# Exploring a minibinder's interface with a DUF3299 protein

The surface covered by this 64-residue minibinder was a mixed one: hydrophobic side chains from several helices, a short stretch of strand, and loops bearing aromatic rings and acidic groups. It belongs to a DUF3299 domain-containing protein from Gammaproteobacteria.

Target sequence: MQNLFNLLFFSLALWSPLASSQDQGDVLEVDWVDLLSKADLDAIMNPPELTHDGYGWQDQLVESGEGEDYLKAMQSSDVNPDLVNKRILIPGFIVPTAYNDERKVTEFFLVPFFGACIHLPPPPPNQIIYVTYERGVQLDNFYDAHVVNGMLTSEMVENELATSAYRLEAEGVSLYSY

Starting binder: LLGRLRDIFVEHPGNPRDNPRPIAERLARASGRDVDEVERRLEEAFDRHQGPFFAVIAVAKELD

Backbone model:
């Protein structure tokens, strides 16, 4: 009788998983495709069969009711839970939203390709990361790619430029080396 | 193949729909495929997908 009660209390010693897992400096190198939820990736890989010209195809999908999963993937805020609360490293392009007194960029959207949210429609919210970097990064031009590393979390961030389903507290921002 | 997808976009800035050849060359080299075939797949994918990002992802997954 007494042994069962004591053994159950040992299972509450959850400190070992908490204490051992949070101190590493490991950084996951992430591709933008890894930020898609599994359902959204599956939807992209199985696009609906539509007209071949591509023009007006969104309206065709809405009217037909076909490709509902694809339409959702195009605007999805669904995250990949395996990457949430992980330190990641990912390259992309900076869309500034805030500067410090030294005119360094301290808040920005990171996007997978140049011109997103500027000349082109924004990517889905799960393909945009809102980055905070208190030290700031000197941005000499907008077409330079940067590598960003830090703690990735799930958080909806919306402004006039874009909506992001991810937030990253940056520990580093450096120019992408070709 | 797909492990290089992020590098493809940063190394070839601009809209891949306007100039698909550099991306097609990168994917062809990585997959061992003919570059003209890959470029044709990209052009067809641009017609099927919203935006160039999904089109390139889909082609890269097909070549994998």
């Amino acid at each position: 009788m007494q042994n069962l009660f004591n053994l159950l209390f040992f299972s509450l010693a959850l400190w070992s998983p908490l204490a051992s897992s949070q101190d590493q400096g490991d950084v996951l190198e992430v591709d933008w495709v890894d930020l898609l939820s599994k359902a959204d990736l599956d939807a992209i890989m199985n696009p609906p069969e539509l007209t071949h010209d591509g023009y007006g195809w969104q309206d065709q999908l809405v009217e037909s009711g076909e490709g509902e999963d694809y339409l959702k993937a195009m605007q999805s805020s669904d995250v990949n839970p395996d990457l949430v609360n992980k330190r990641i490293l990912i390259p992309g392009f900076i869309v500034p939203t805030a500067y410090n007194d030294e005119r360094k960029v301290t808040e920005f959207f990171l996007v997978p390709f140049f011109g997103a949210c500027i000349h082109l429609p924004p990517p889905p919210p799960n393909q945009i990361i809102y980055v905070t970097y208190e030290r700031g990064v000197q941005l000499d031009n907008f077409y330079d790619a940067h590598v960003v590393n830090g703690m990735l979390t799930s958080e909806m961030v919306e402004n006039e430029l874009a909506t992001s389903a991810y937030r990253l507290e940056a520990e580093g921002v450096s120019l992408y080396s070709y | 193949l797909l492990g290089r997808l992020r590098d493809i976009f940063v190394e070839h800035p601009g809209n891949p729909r306007d100039n698909p050849r550099p991306i097609a060359e990168r994917l062809a080299r990585a997959s061992g495929r003919d570059v003209d075939e890959v470029e044709r797949r990209l052009e067809e994918a641009f017609d099927r997908h919203q935006g160039p990002f999904f089109a390139v992802i889909a082609v890269a997954k097909e070549l994998d």

Every structure and binding outcome here came from computation rather than experiment. Each mutant was built on the best sequence so far, called the working design. Mutated residues always belong to the binder, and the residues they contact belong to the target.

## 1. V10G+E62Y

In helix 1, Val10 nestled against the target's Pro91, Phe93, Ala145 and Tyr176, while Glu62 in helix 4 grazed Met45. Against the target, V10G+E62Y made for a worse predicted binder. The mutant could not be placed reliably. Glycine may have emptied a hydrophobic site and loosened the helix, though it was not tested alone.

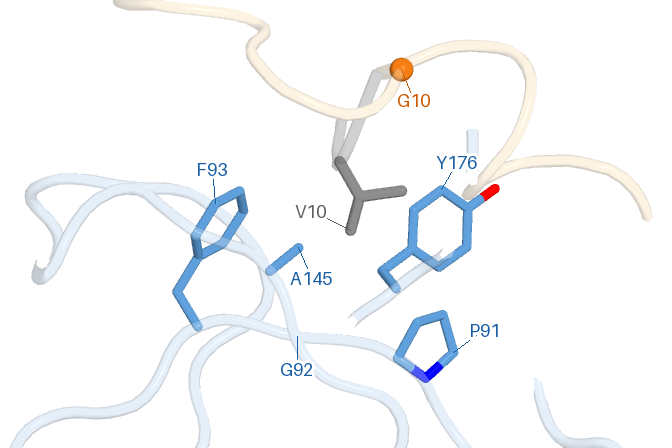
V10G laid onto the earlier pose, with the old side chain gray, the new residue orange, and target residues including Pro91, Phe93 and Tyr176 blue. Dashes in these pictures mark polar contacts in a single prediction; the description keeps to bonds found in a majority of the models.

## 2. R6I+D7E+P13A+F54I

Helix 1's Arg6 formed a salt bridge with Glu29, and Asp7 hydrogen-bonded to Tyr176. Loop residue Pro13 met Phe93 and Phe114, and helix 4's Phe54 lay among Ile44, Ala73, Met74 and Pro124. So here was the deal with this mutant: it was predicted to bind worse. Its pose was uncertain, leaving the lost charge and lost ring as suspects only.

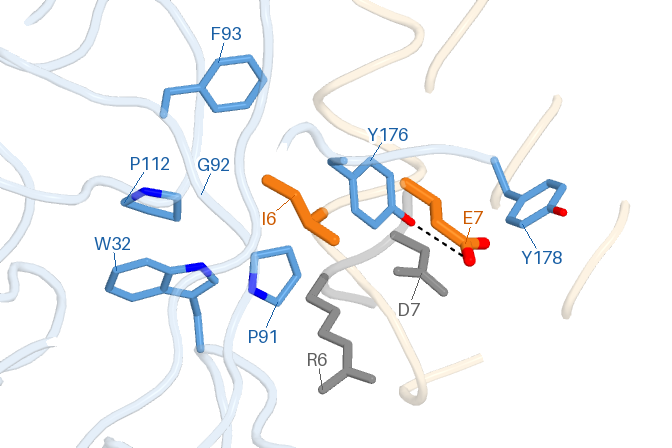
R6I and D7E near the target's Trp32, Pro91 and Tyr176.

## 3. G3N+D47H

Gly3 in helix 1 brushed Asp31, and Asp47 in helix 3 rested against His52. Introducing G3N+D47H brought a decline in predicted binding. No dependable pose emerged to explain why.

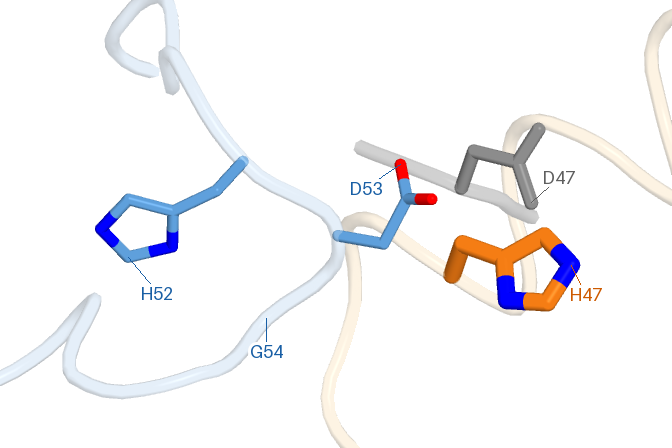
D47H beside the target's His52, Asp53 and Gly54.

## 4. R6K+F53Y

Besides pairing with Glu29, Arg6 hydrogen-bonded to the backbone of Val30. Phe53 in helix 4 touched Trp32, Pro112, Phe113 and Gln127. In terms of predicted binding, R6K+F53Y was a large improvement over the start, and it became the working design.

Lys6 lay along Glu29, Val30, Asp31 and Pro91, without the salt bridge. Tyr53 left Trp32 but kept its other partners and gained a hydrogen bond to Gln127. A ring with a polar tip plausibly suited this partly polar patch, although either mutation could have driven the gain.

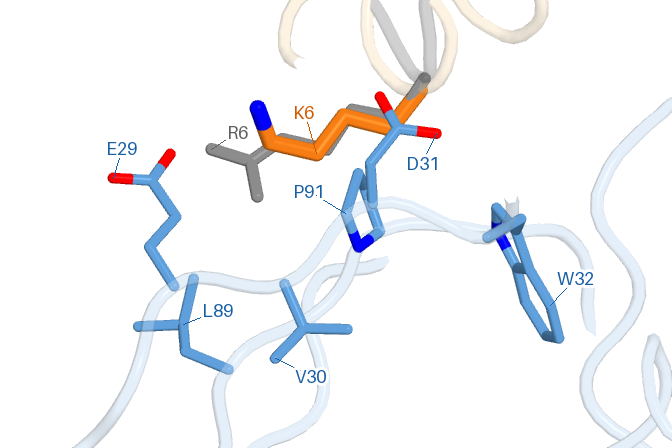
R6K among the target's Glu29, Val30, Asp31 and Pro91.

## 5. L5F+E11D+R48Q+A58K

In helix 1, Leu5's backbone hydrogen-bonded to Asp31, and Glu11 to Tyr176. Arg48 in helix 3 skimmed Pro47 and Tyr70, as Ala58 in helix 4 did Ile44 and Met45. These mutations made for a much worse binder in the model.

Phe5 reached Trp32 and Pro112, Gln48 met Pro47, and Lys58 met Met45, but the binder shifted and Asp11 had no stable partner. Aspartate may have been too short to reach Tyr176.

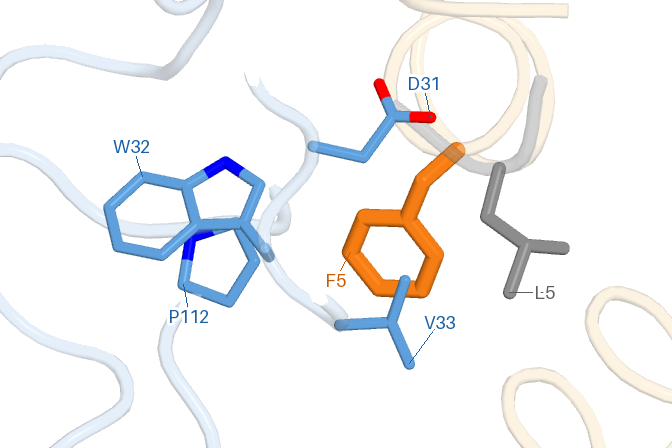
L5F near the target's Asp31, Trp32, Val33 and Pro112.

## 6. L2N+D47L+Q50L+Y53W

Leu2 in helix 1 touched Val33, and loop residue Gln50 lay against Trp57 and Met74. Hydrogen bonds joined Asp47's backbone to His52 and Tyr53 to Gln127. The verdict on this mutant: far weaker predicted binding.

The binder's Leu50 and Trp53 found extra contacts, and the Gln127 bond survived, but Asn2 lost Val33 and the pose changed. The bulkier ring may have required a less favorable seating.

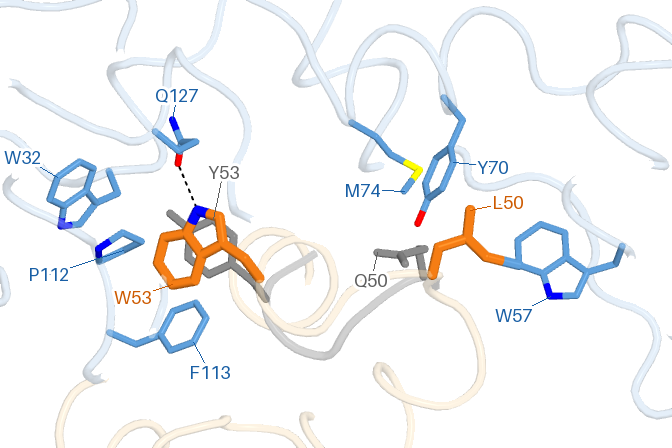
Q50L and Y53W with the target's Trp32, Trp57, Tyr70 and Gln127.

## 7. V10I+P16M

Val10 occupied the site around Pro91 and Phe93, while loop residue Pro16 had no lasting contact. Introducing V10I+P16M lowered predicted binding.

Ile10 added Gly92 and Tyr178, and Met16 found no partner. Meanwhile, the binder's Glu11 lost its Tyr176 hydrogen bond and its Ile57 left Val33 and Ile44, perhaps outweighing the fuller packing.

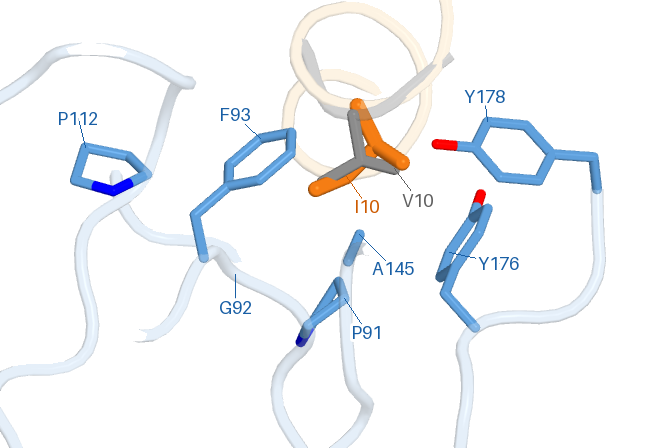
V10I against the target's Pro91, Gly92, Phe93 and Tyr178.

## 8. L2V+R48K

Leu2 leaned on Val33, and Arg48 just reached Pro47 and Tyr70. In terms of computed binding, L2V+R48K was a long step backward from the working design. Val2 only grazed Asp31, and Lys48 skimmed His52, Trp57 and Tyr70. Losing Val33 may have mattered, but these small changes hardly explained so large a drop.

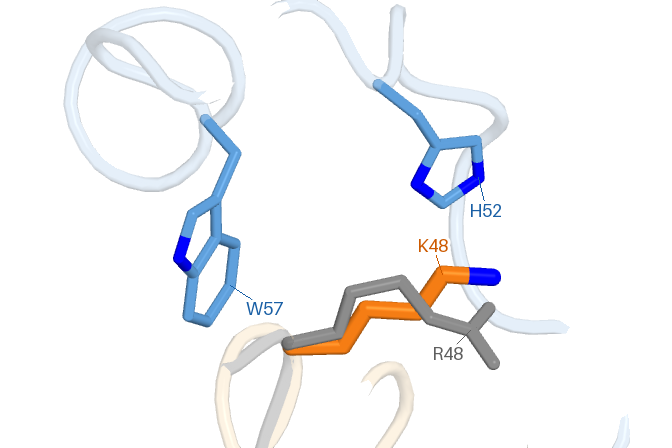
R48K near the target's His52 and Trp57, with the old binder laid onto the new pose.

## 9. V10I+G51S

Val10 sat against Pro91, Phe93, Ala145 and Tyr176, and loop residue Gly51 had no regular partner. V10I+G51S made for an essentially unchanged binder by prediction, so the working design stayed. Ile10 gained Tyr178 and Ser51 brushed Tyr70, possibly offsetting the same losses at binder positions 11 and 57 seen in mutant 7.

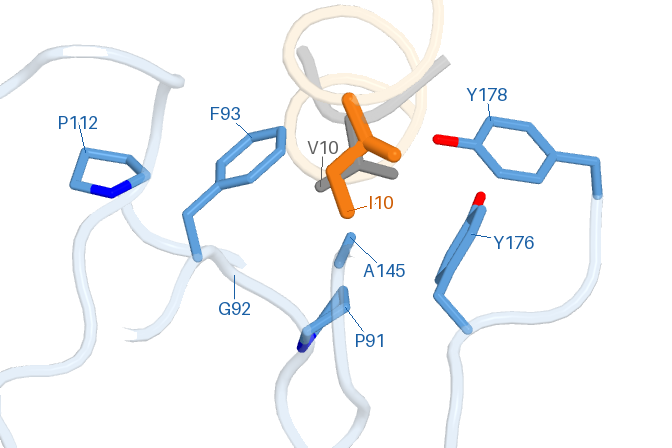
V10I with the target's Phe93, Ala145, Tyr176 and Tyr178.

## 10. E11V+D47S+F54V+I57V

Glu11 bonded to Tyr176 and Asp47's backbone to His52. In helix 4, Phe54 filled the patch around Tyr70 and Met74, and Ile57 touched Val33 and Ile44. Here was the deal: modelled binding was far worse.

Val54 retained only Ile44, and Val57 met Ile44 and Met45, while Val11 and Ser47 lost the hydrogen bonds. Valine was probably too small to replace the ring, though the other losses could have contributed.

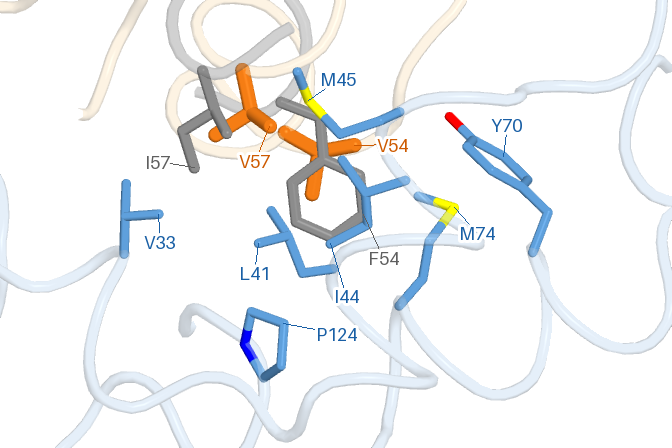
F54V and I57V facing the target's Ile44, Met45, Tyr70 and Met74.

## 11. A30L+Q50P

Ala30 in helix 2 had no consistent target contact. Gln50 touched Trp57 and Met74, and its backbone hydrogen-bonded to Tyr70. Introducing A30L+Q50P gave a steep decline in predicted binding.

Pro50 contacted the same residues but lost the hydrogen bond. Proline, rigid and lacking a backbone NH, may have distorted the loop. Leu30 remained off the interface, though it could have disturbed the fold.

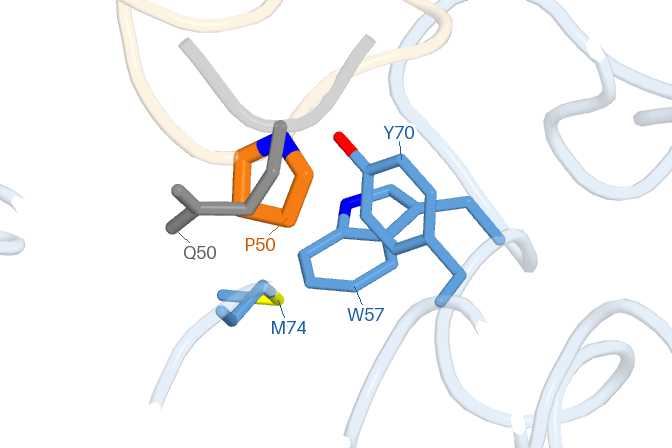
Q50P beside the target's Trp57, Tyr70 and Met74.

## 12. V10I+P13G+P16M+G51S

Val10 held its hydrophobic site, Pro13 lightly touched Phe93 and Phe114, and neither Pro16 nor Gly51 had a lasting contact. In terms of predicted binding, this set was a large improvement, and it became the working design, retaining R6K+F53Y.

Ile10 added Gly92 and Tyr178, this time with the binder's Glu11 still bonded to Tyr176. Met16 now settled against Phe113, which Gly13 also brushed, and Ser51 grazed Tyr70. Only P13G had not appeared in mutant 7 or 9. Glycine may have freed the loop to accommodate Ile10 and Met16, but it was never tried alone, so the credit went to the combination.

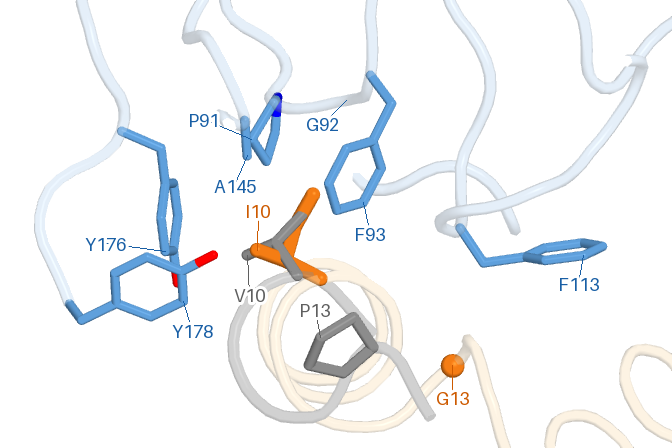
V10I and P13G with the target's Phe93, Phe113, Tyr176 and Tyr178.

## 13. I10M+H49V

Ile10 spanned the site from Pro91 to Tyr178. Loop residue His49 touched Ile44 and Pro47 and hydrogen-bonded to Tyr70. I10M+H49V made for a far worse predicted binder.

Met10 lost Gly92 and Tyr178, and Val49 kept only a nonpolar contact with Tyr70. Both isoleucine's branched shape and histidine's polar ring may have mattered.

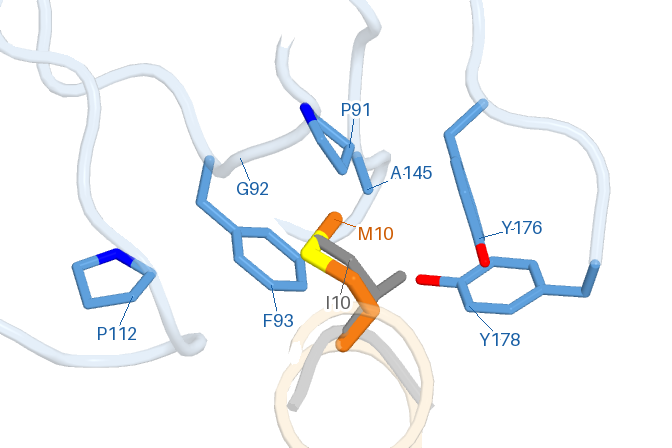
I10M near the target's Pro91, Gly92, Phe93 and Tyr178.

## 14. L5E+D7T+F9M+F54V

Leu5 contacted Asp31 and Val33, Asp7 bonded to Tyr176, and helix 1's Phe9 skimmed Phe93, Pro112 and Phe113. Phe54 sat in the Met74 patch. The story with this mutant: it was expected to bind far worse. Its placement was unresolved, but the result, like mutant 10, was consistent with a need for bulk at binder position 54.

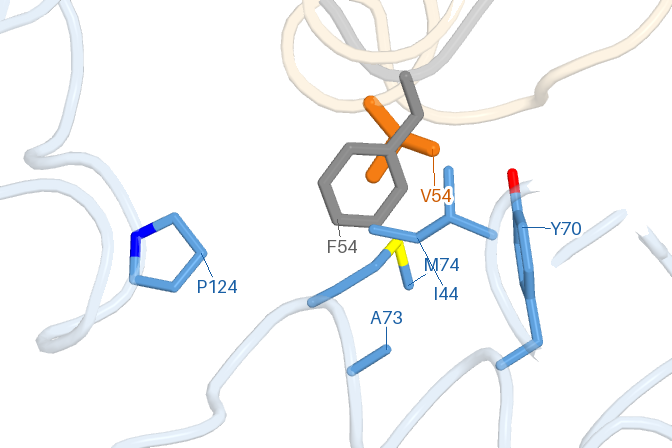
F54V among the target's Ile44, Tyr70, Ala73, Met74 and Pro124.

## 15. E11F+E62F

Glu11 hydrogen-bonded to Tyr176 and lay against Tyr178, while Glu62 just reached Met45. Introducing E11F+E62F cut predicted binding sharply.

Phe11 found no stable partner, Phe62 still only grazed Met45, and helix 1 lost contacts with Glu29, Asp31 and Val33. The target's tyrosines seemed better served by glutamate than by another ring.

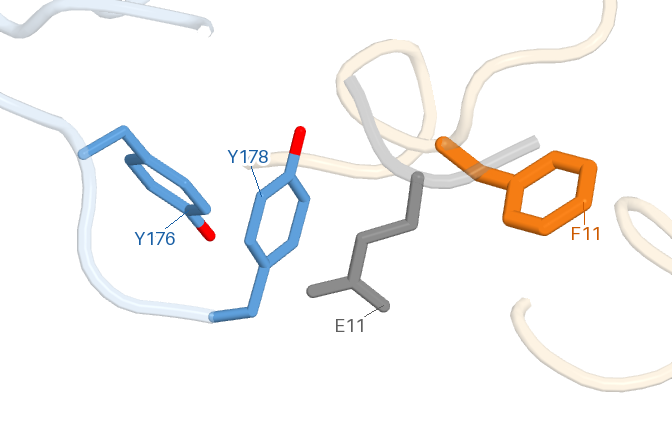
E11F beside the target's Tyr176 and Tyr178.

## 16. L2F+D47T+Q50A+Y53V

Leu2 brushed Asp31 and Val33, Asp47 now lacked a regular partner, Gln50 met Trp57 and Met74, and Tyr53 engaged Pro112, Phe113 and Gln127. For computed binding, this was a major step backward.

Phe2 reached Val33 and Leu41, Thr47 grazed His52, and Ala50 kept glutamine's partners. Val53 held only Phe113, making the missing ring and Gln127 bond a likely, though unisolated, cause.

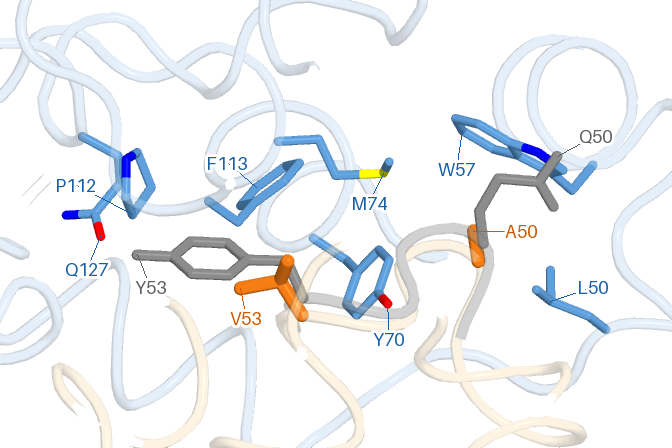
Q50A and Y53V with the target's Trp57, Met74, Phe113 and Gln127.

## 17. L5H+K6E

Leu5 touched Val33, and Lys6, by now salt-bridged to Glu29, also contacted Asp31 and Pro91. Against the target, L5H+K6E made for a worse binder in the model.

The pose shifted, bringing His5 to Pro91 and Tyr176 and leaving Glu6 just grazing Asp31. The target's acidic loop probably repelled the new negative charge, although L5H may also have contributed.

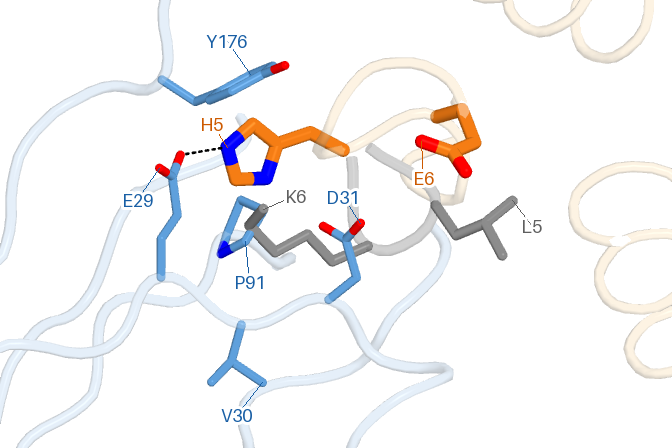
K6E and L5H near the target's Glu29, Asp31, Pro91 and Tyr176, with the old binder laid onto the new pose.

## The final design

Mutant 12 was the best overall. It carried R6K+V10I+P13G+P16M+G51S+F53Y and was predicted to bind far better than the start.

Final sequence: LLGRLKDIFIEHGGNMRDNPRPIAERLARASGRDVDEVERRLEEAFDRHQSPYFAVIAVAKELD

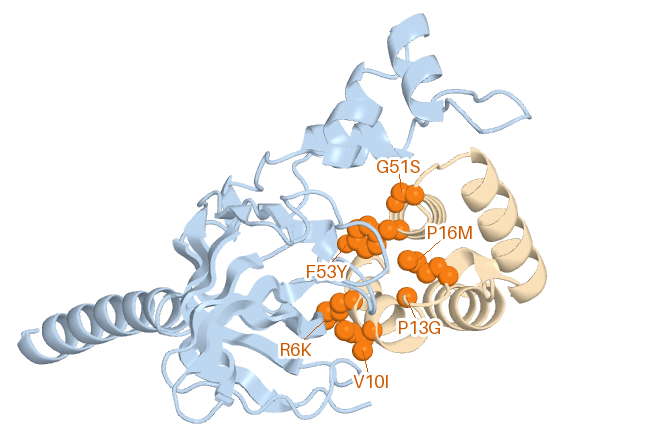
The final complex, with the target pale blue, the binder pale orange, and side chains that differ from the start as orange spheres.

## What this target wants

Along binder helix 1, the predictions favored a positive residue at position 6 beside the target's Glu29 and Asp31, a branched hydrophobe at 10 against Pro91 and Phe93, and Asp7 and Glu11 as hydrogen-bond partners for Tyr176. Ile10 was favored only alongside Gly13, Met16 and Ser51, with the methionine reaching the target's Phe113.

Across the interface, they favored the binder's His49 bonding to Tyr70, Gln50 against Trp57 and Met74, Tyr53 offering both a ring and a hydrogen bond to Gln127, and Phe54 filling the hydrophobic patch around Ile44 and Met74.

Because every mutant combined mutations, the warnings remain tentative. The predictions disfavored shrinking the binder's rings at 53 and 54, replacing Glu11, reversing the charge at 6, and putting glycine at 10 or proline at 50. Extra bulk was no shortcut either, as mutants with new aromatic contacts often gave up existing ones elsewhere.